# A nanobody against an HxlR-type helix-turn-helix protein

## The starting interface

The starting design was a 118-residue nanobody that sat against a largely helical surface of its target, an HTH hxlR-type domain-containing protein from Bacteroidota. All structures and binding outcomes described here are computational predictions, and none comes from an assay. Residues are numbered sequentially along each chain, without an antibody numbering scheme.

Target sequence: METSIQKVTSKGINLKDALPNASDYTECTKHLLPLMDTMDLLSGRWKFVILLALWFGGRMRFKEIQRNIPKITGKVLSKELKDLEEHGILTRTVYDTSPVSVVYELTTYGKTLDKVILALREWGVNHRKKVLSK

Starting nanobody: QVQLQESGGGLVQAGGSLRLSCAASGTTILFFDMGWYRQAPGKERELVAGITPRRETKYADSVKSRFTISRDNAKNTVYLQMNSLKPEDTAVYYCAARAFFEPDELYWGQGTQVTVSS

This is the structural model for those sequences.
């Protein structure tokens, strides 16, 4: 219901009348849970870099991804790729070649994270300027 | 920090071709906008060609259809193929890099001389 946010943000809400009931409290928690899920998915410094590597590099093999991310271990990269695959953000495709070829690529769904990444970059660039501007 | 080293410059007759290379070290170019600039004596440095991490390209009008920028991320190298060279292409050519994460900082190579004789 679009009006749940409007009810919370309405300037006409008296604090006494706006005291949450179970339904209103549940609605506020619903908005917080999606953000928390997003943060859990994207937590740590590796997931953003892995996403950008695939965004810019396209289809990549495991060692190609690893080479482009200094200091990431194979164990960490494997875990992060599995996590992203399980959430539908990327696909892992095995080709029956000699030797076997395993290729990673962002899904169409995974590519929709571009706006999130760009917003975080923009904010971070501006914040860094503020912190370093003395 | 990224370090850039140009090569492939030299003397060439008008109508000839040259291929410039820019080898990057210190980090992968995967996350960088890459470009070629040139500066003729007494003139300001001007953008010749640029290529984004997603391989979108941009060219100065004076070099369109004659020059082609490309990148080889596996070799950490950017190229400028220059065809149908003209005396007015004579300049020092500089490789430039700009990180996706640091958009206000532009890194430069030392330059390579291209001289086109008539």
């Amino acid at each position: 219901m679009e009006t749940s946010i409007q009810k919370v943000t309405s300037k006409g809400i008296n604090l006494k009348d706006a005291l949450p009931n179970a339904s209103d409290y549940t609605e506020c928690t619903k908005h917080l849970l999606p953000l928390m899920d997003t943060m859990d998915l994207l937590s740590g410094r590796w997931k953003f870099v892995i996403l950008l590597a695939l965004w810019f590099g396209g289809r990549m093999r495991f060692k190609e991804i690893q080479r482009n991310i200094p200091k990431i271990t194979g164990k960490v990269l494997s875990k992060e790729l599995k996590d992203l695959e399980e959430h539908g953000i990327l696909t892992r495709t095995v080709y029956d070649t000699s030797p076997v070829s395993v290729v990673y690529e962002l899904t169409t769904y995974g590519k929709t994270l571009d706006k999130v990444i760009l917003a975080l970059r923009e904010w971070g660039v501006n914040h860094r300027k503020k912190v370093l501007s003395k | 920090q990224v370090q850039l080293q140009e090569s492939g410059g030299g003397l060439v007759q008008a109508g000839g071709s040259l291929r410039l290379s820019c080898a990057a070290s210190g980090t992968t170019i995967l996350f960088f906008d890459m470009g070629w600039y040139r500066q003729a004596p007494g003139k300001e440095r001007e953008l010749v060609a640029g290529i984004t991490p997603r391989r979108e390209t941009k060219y100065a009008d004076s070099v369109k259809s004659r020059f082609t920028i490309s990148r080889d991320n596996a070799k950490n190298t950017v190229y400028l193929q220059m065809n149908s060279l003209k005396p007015e292409d004579t300049a020092v050519y500089y490789c430039a890099a700009r990180a996706f994460f640091e958009p206000d900082e532009l890194y430069w190579g030392q330059g390579t001389q291209v001289t086109v004789s008539s």

All three binding loops converged on target F56. In CDR1, L30 and F31 lay against it and neighbouring nonpolar residues, while T28 hydrogen-bonded to target N68. In CDR2, P53 and R54 also touched F56. In CDR3, F100 reached target L52, F56, L118 and R121, F101 touched L52, and P103 rested against R121 and V125. At the edge, binder E102 and D104 formed salt bridges with target R128 and K129, respectively.

Each mutant was made from the running best, initially this design, and compared with it.

## The rim of the contact surface

The first mutant combined T28H and P53L. Binder T28 had hydrogen-bonded to target N68, and P53 had lain against target F56. The pair was predicted to weaken affinity greatly and was not kept. No reliable bound structure emerged, so the new contacts could not be read. Histidine may have been an awkward substitute for a small hydroxyl-bearing side chain, or CDR2 may have needed the backbone restraint of proline.

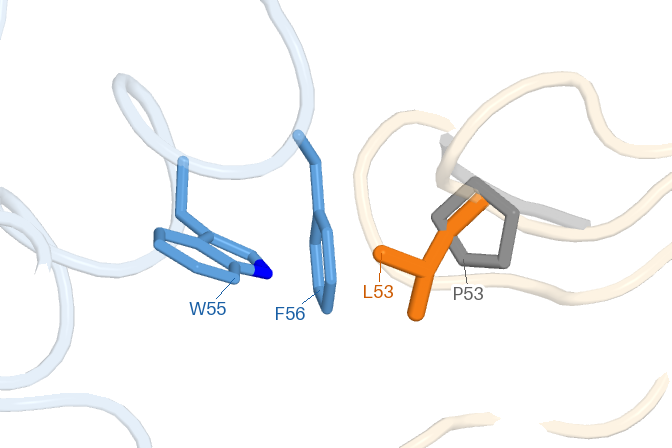
P53L near target W55 and F56, with the mutant laid onto the earlier pose, the old side chain in gray, the new one in orange and target residues in blue. Throughout, dashed lines are the polar contacts of just the one model drawn; the text counts only contacts that most of the models share.

F101A and D104E were made together in CDR3, where F101 had touched target L52 and D104 had paired with target K129. This variant showed much poorer predicted binding, and the starting design stayed in place. Its position on the target was uncertain. Alanine removed an aromatic ring, whereas glutamate kept the charge but moved it outward by a methylene group. Lost nonpolar contact and a misplaced salt bridge were both possible explanations.

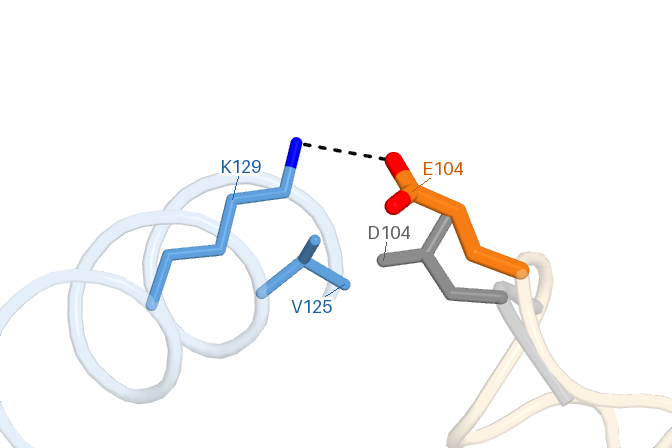
D104E beside target V125 and K129.

T28Y, made alone, put tyrosine in place of the threonine that touched and hydrogen-bonded to target N68. In the predictions, the binder bearing it fell far short of the running best, and it was set aside. It could not be placed with confidence. Both side chains carry a hydroxyl, but tyrosine holds it at the far end of a rigid ring, which probably fitted poorly beside N68.

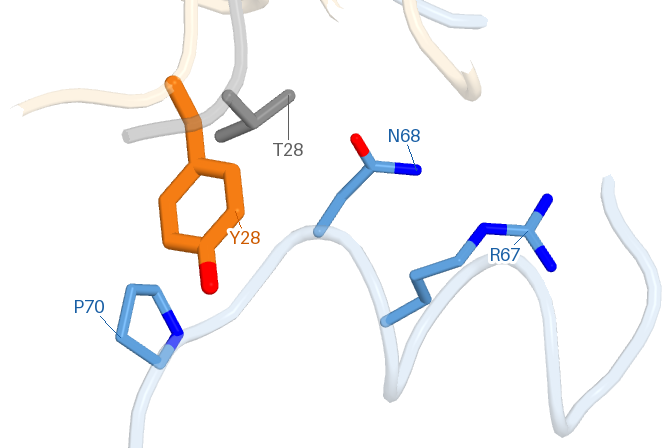
T28Y with target R67, N68 and P70.

L30F was paired with R54L. Binder L30 had nestled against target A53, F56 and N68, and R54 had lain along target W55 and F56. The replacements left a far weaker predicted binder, with no dependable pose, and were dropped. Phenylalanine may have crowded the space that leucine filled. Leucine, in turn, lacks the reach of arginine and the flat, charged group that can lie against aromatic rings.

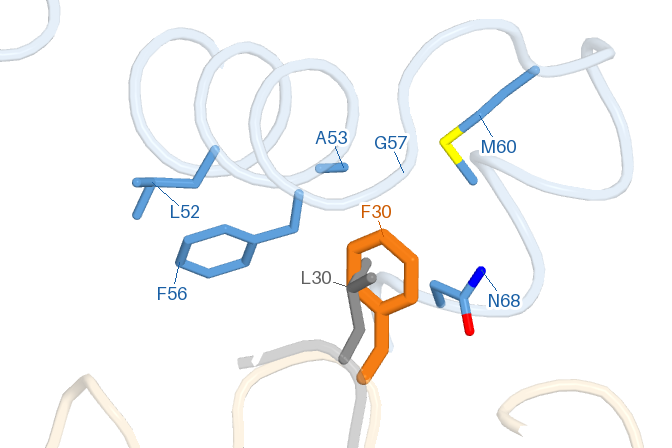
L30F among target L52, A53, F56, G57, M60 and N68.

## Around target F56 and N68

T28R and F100W came next. Binder T28 was the hydrogen-bonding partner of target N68, while F100 touched target L52, F56, L118 and R121 and made a backbone hydrogen bond to R121. The double change was predicted to help binding, and this mutant became the running best.

R28 preserved the hydrogen bond to N68 and also lay against target R67, although that brought like charges close together. Unlike tyrosine, arginine can bend, which may explain why its size was tolerated. W100 kept the contacts of phenylalanine and extended to target I117, suggesting room for a larger ring system. Neither replacement was tested alone, so the gain belonged to the pair.

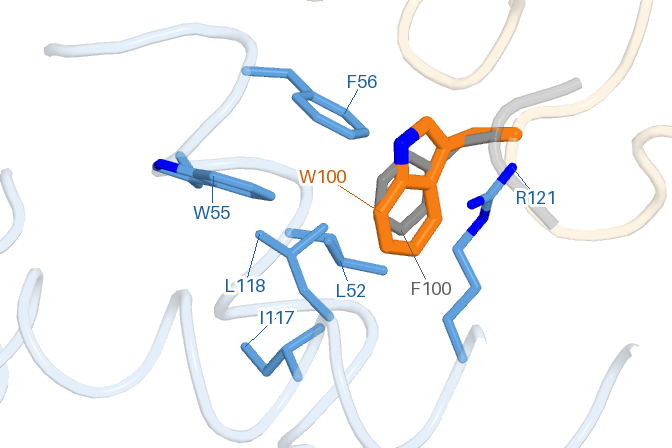
F100W with target L52, W55, F56, I117, L118 and R121.

R28Q and R54M removed two binder arginines, one beside target R67 and N68 and the other against target W55 and F56. Predicted affinity fell sharply, so both arginines were retained. Q28 touched N68 without a hydrogen bond, and M54 touched only F56. The whole nanobody shifted: L30 gained target G57 and M60, and F101 gained P70, but W100 lost L52, I117 and L118. Any relief of repulsion near R67 apparently failed to offset these losses.

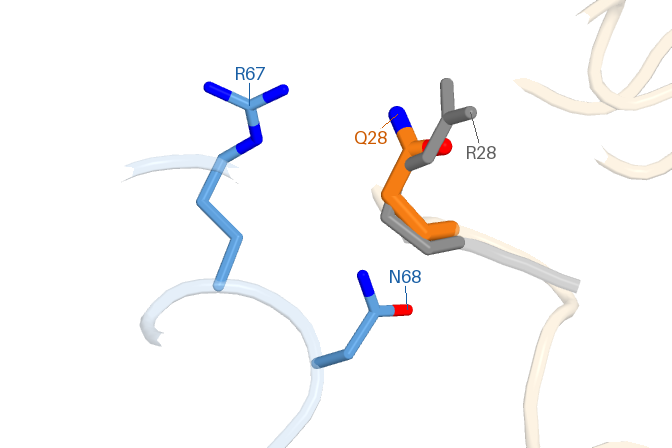
R28Q near target R67 and N68, with the old binder laid onto the new pose.

Another mutant carried R28H and P53W, replacing the arginine that hydrogen-bonded to target N68 and the proline that touched target F56. It showed much worse binding in the model and was not carried forward. No trustworthy pose was found. Like the first mutant, it had a ring at position 28 and a larger residue in place of P53, so either feature could have been responsible.

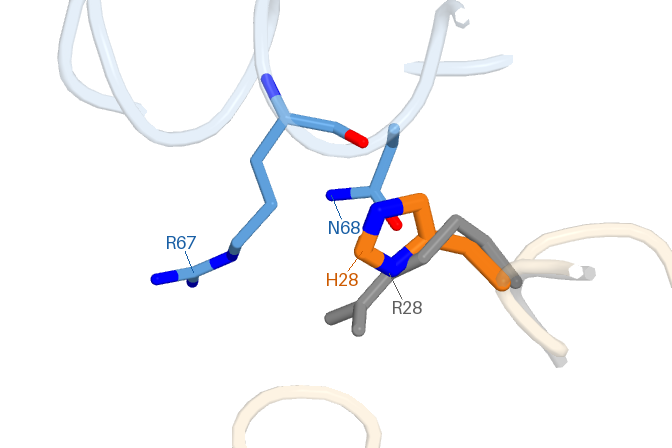
R28H beside target R67 and N68, with the mutant laid onto the earlier pose.

F31W was combined with K58N. In the running best, binder F31 touched target V49, L52, A53, F56 and N68, while K58 had no lasting contact with the target. The binder bearing both was predicted to outperform the running best and took its place. W31 kept those contacts and added a hydrogen bond to the backbone of N68, presumably through the indole NH that phenylalanine lacks. N58 stayed clear of the target. The new bond offered a plausible explanation, although an indirect contribution from K58N could not be excluded.

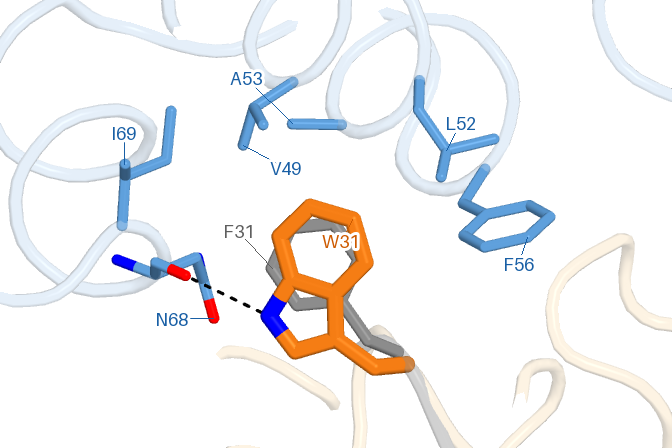
F31W with target V49, L52, A53, F56, N68 and I69.

## CDR3 and its neighbouring loops

R98E reversed the charge of a CDR3 residue that made no persistent contact with the target. It left the nanobody a stronger predicted binder and was carried forward. E98 made no persistent contact either, so direct interactions did not explain the gain. A more negative loop may have suited a surface bearing target R121, R128 and K129, or the replacement may have steadied the loop itself.

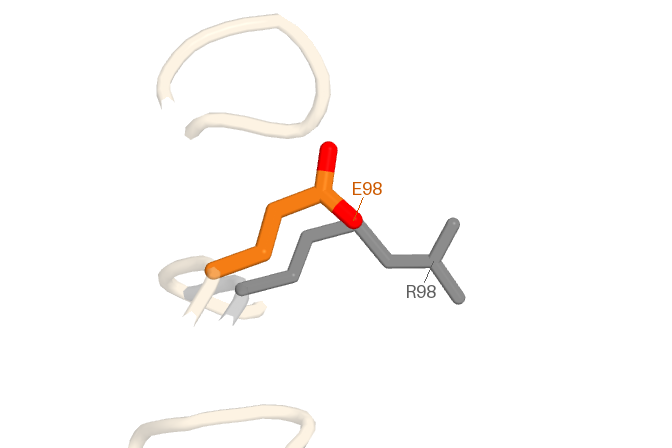
R98E, with no target residue close enough to be drawn.

R28M and D104I acted on opposite ends of the interface. Binder R28 had touched target R67 and hydrogen-bonded to N68, and D104 had formed the salt bridge with target K129. The change hurt predicted binding badly and was not adopted. M28 still lay against R67 and N68 but made no hydrogen bond, I104 had no stable target contact, and W100 lost I117. Nonpolar side chains apparently could not stand in for the polar interactions, though the cost could not be divided between the two sites.

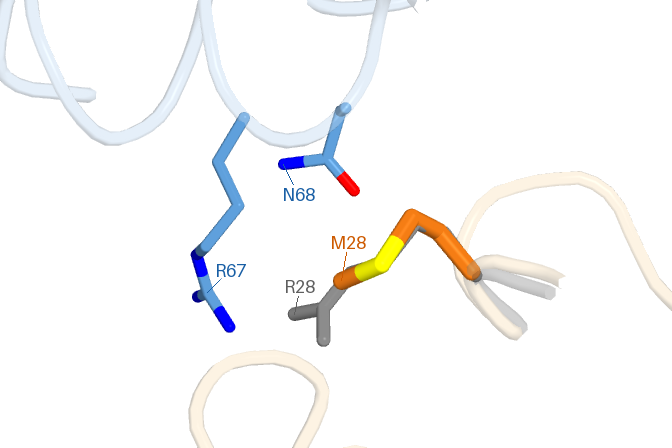
R28M with target R67 and N68.

L30R alone replaced the leucine lying against target A53, F56 and N68. It was predicted to weaken affinity severely, and leucine stayed. The model gave no convincing bound arrangement. A long, charged side chain was probably a poor match for this mostly nonpolar spot. Together with the mutant containing L30F, the result suggested a preference for an aliphatic residue of about the size of leucine.

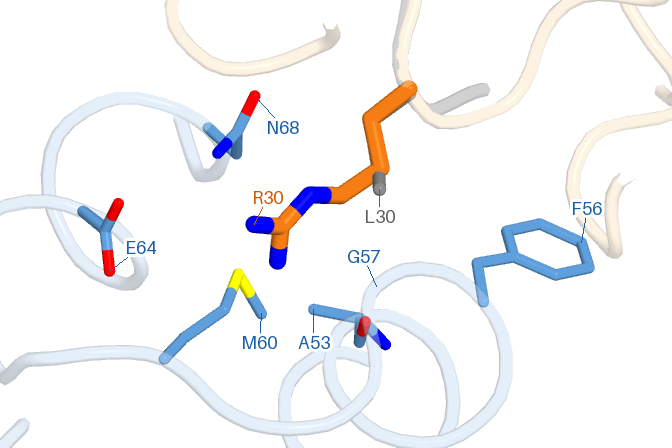
L30R among target A53, F56, G57, M60, E64 and N68, with the mutant laid onto the earlier pose.

F101G removed the binder side chain that by now touched target L52 and R121. The variant showed far poorer computed binding and was discarded. G101 only grazed R121, and the adjacent W100 lost target W55 and I117. Binder E102 regained its original salt bridge with target R128, but that did not compensate. The phenyl ring probably both supplied contact and helped seat W100, while glycine may also have loosened the loop.

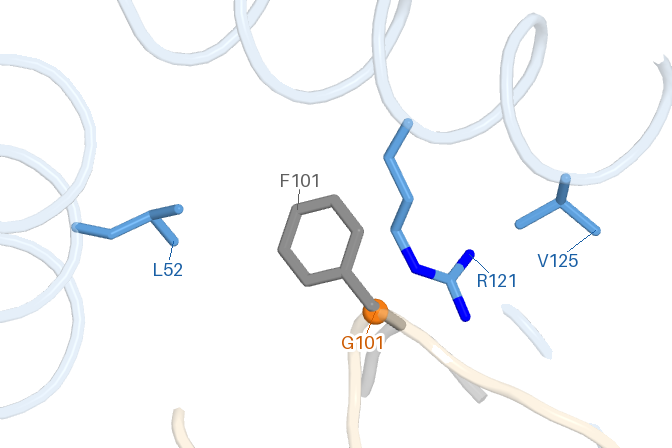
F101G near target L52, R121 and V125.

W100K replaced the tryptophan that, in the running best, touched target W55, F56, I117, L118 and R121 and hydrogen-bonded to R121 through its backbone. The binder bearing lysine was predicted to underperform by a wide margin, so tryptophan remained. The pose was too uncertain to interpret. Phenylalanine and tryptophan had both fitted here, which suggested that the site needed a broad nonpolar face. Lysine offered a narrow chain and a positive charge close to R121.

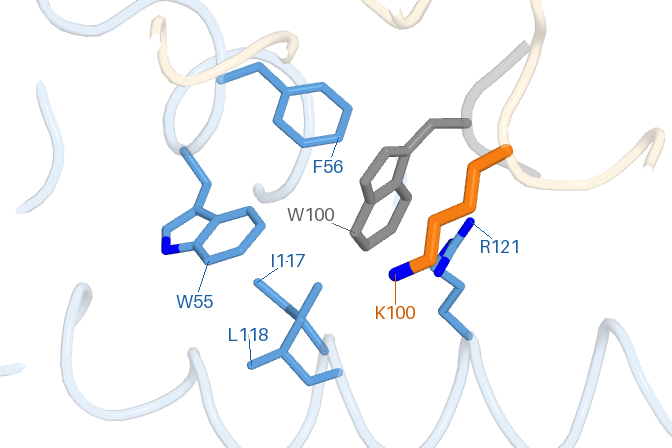
W100K with target W55, F56, I117, L118 and R121, the mutant being laid onto the earlier pose.

W31F and R54G were made together. Binder W31 had touched target V49, L52, A53, F56 and N68 and hydrogen-bonded to the N68 backbone. R54 had lain along target W55 and F56 and now also hydrogen-bonded to the W55 backbone. The pair left a much weaker binder in the predictions and was not retained.

F31 kept the nonpolar contacts but lost N68, and G54 merely brushed F56. In CDR3, W100 lost target W55 and I117, and F101 lost R121. The missing backbone hydrogen bonds may have helped hold the whole nanobody in register, but the two replacements could not be judged separately.

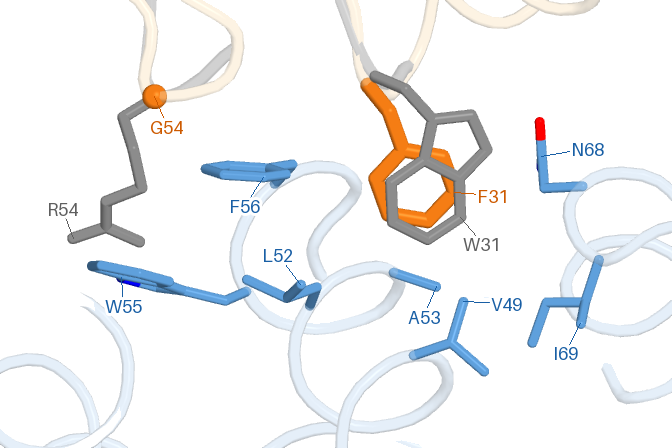
W31F and R54G with target V49, L52, A53, W55, F56, N68 and I69.

R55A was paired with F101Y. Binder R55 had made only a glancing contact with target G57, while F101 touched target L52 and R121. The change was strongly detrimental to predicted binding, and the running best stood. Neither A55 nor Y101 held a contact with the target, and W100 lost W55, I117 and L118. The added hydroxyl may have been hard to accommodate near L52, although R55 could also have had a structural role.

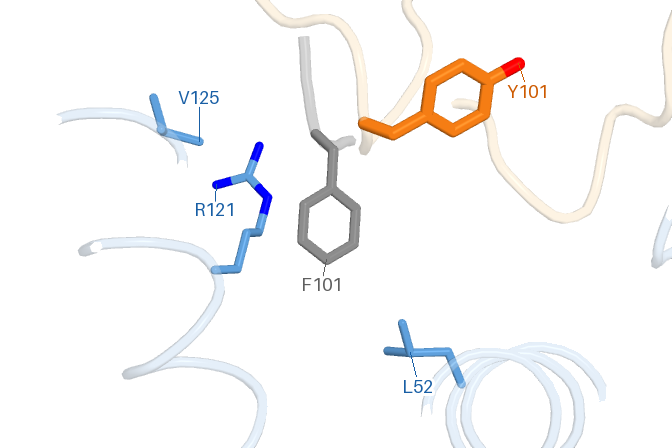
F101Y near target L52, R121 and V125.

## The interface as a whole

The best design overall carried T28R, F31W, K58N, R98E and F100W. It was predicted to bind far better than the starting nanobody, and its interface was modelled with confidence.

Final nanobody: QVQLQESGGGLVQAGGSLRLSCAASGTRILWFDMGWYRQAPGKERELVAGITPRRETNYADSVKSRFTISRDNAKNTVYLQMNSLKPEDTAVYYCAAEAWFEPDELYWGQGTQVTVSS

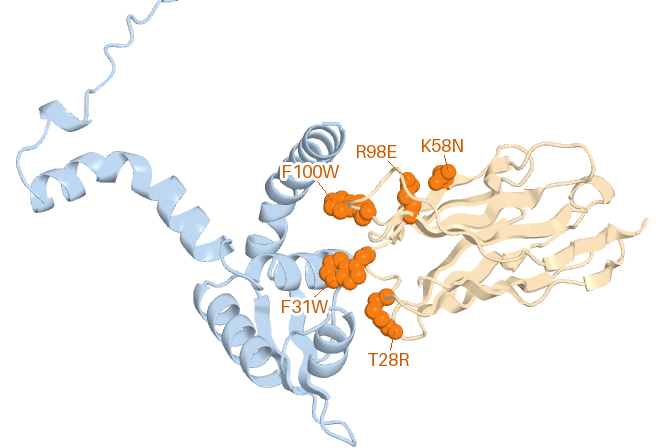
The whole final complex, with the target in pale blue, the binder in pale orange and the side chains that differ from the start as orange spheres.

The predictions favored a binder that covered the nonpolar surface around target L52 and F56 with aromatic rings. Tryptophan at binder position 100 spanned the region from W55 to R121, with phenylalanine beside it at 101. Tryptophan at 31 combined nonpolar contact with a hydrogen bond to the N68 backbone, and leucine at 30 completed the patch.

Around this core, the favored designs had a flexible hydrogen-bonding residue, arginine, at 28, proline at 53, arginine at 54 along target W55, and aspartate at 104 opposite target K129. These preferences were less certain because they rested largely on paired replacements. Glutamate was favored over arginine at 98 despite making no direct contact.

The predictions argued against a positive charge at 30 or 100, a bulky ring at 28, and removal of the ring at 101. Every mutant that fared worse yet could still be placed had also lost some of the contacts of W100, so keeping that residue seated appeared central to predicted binding.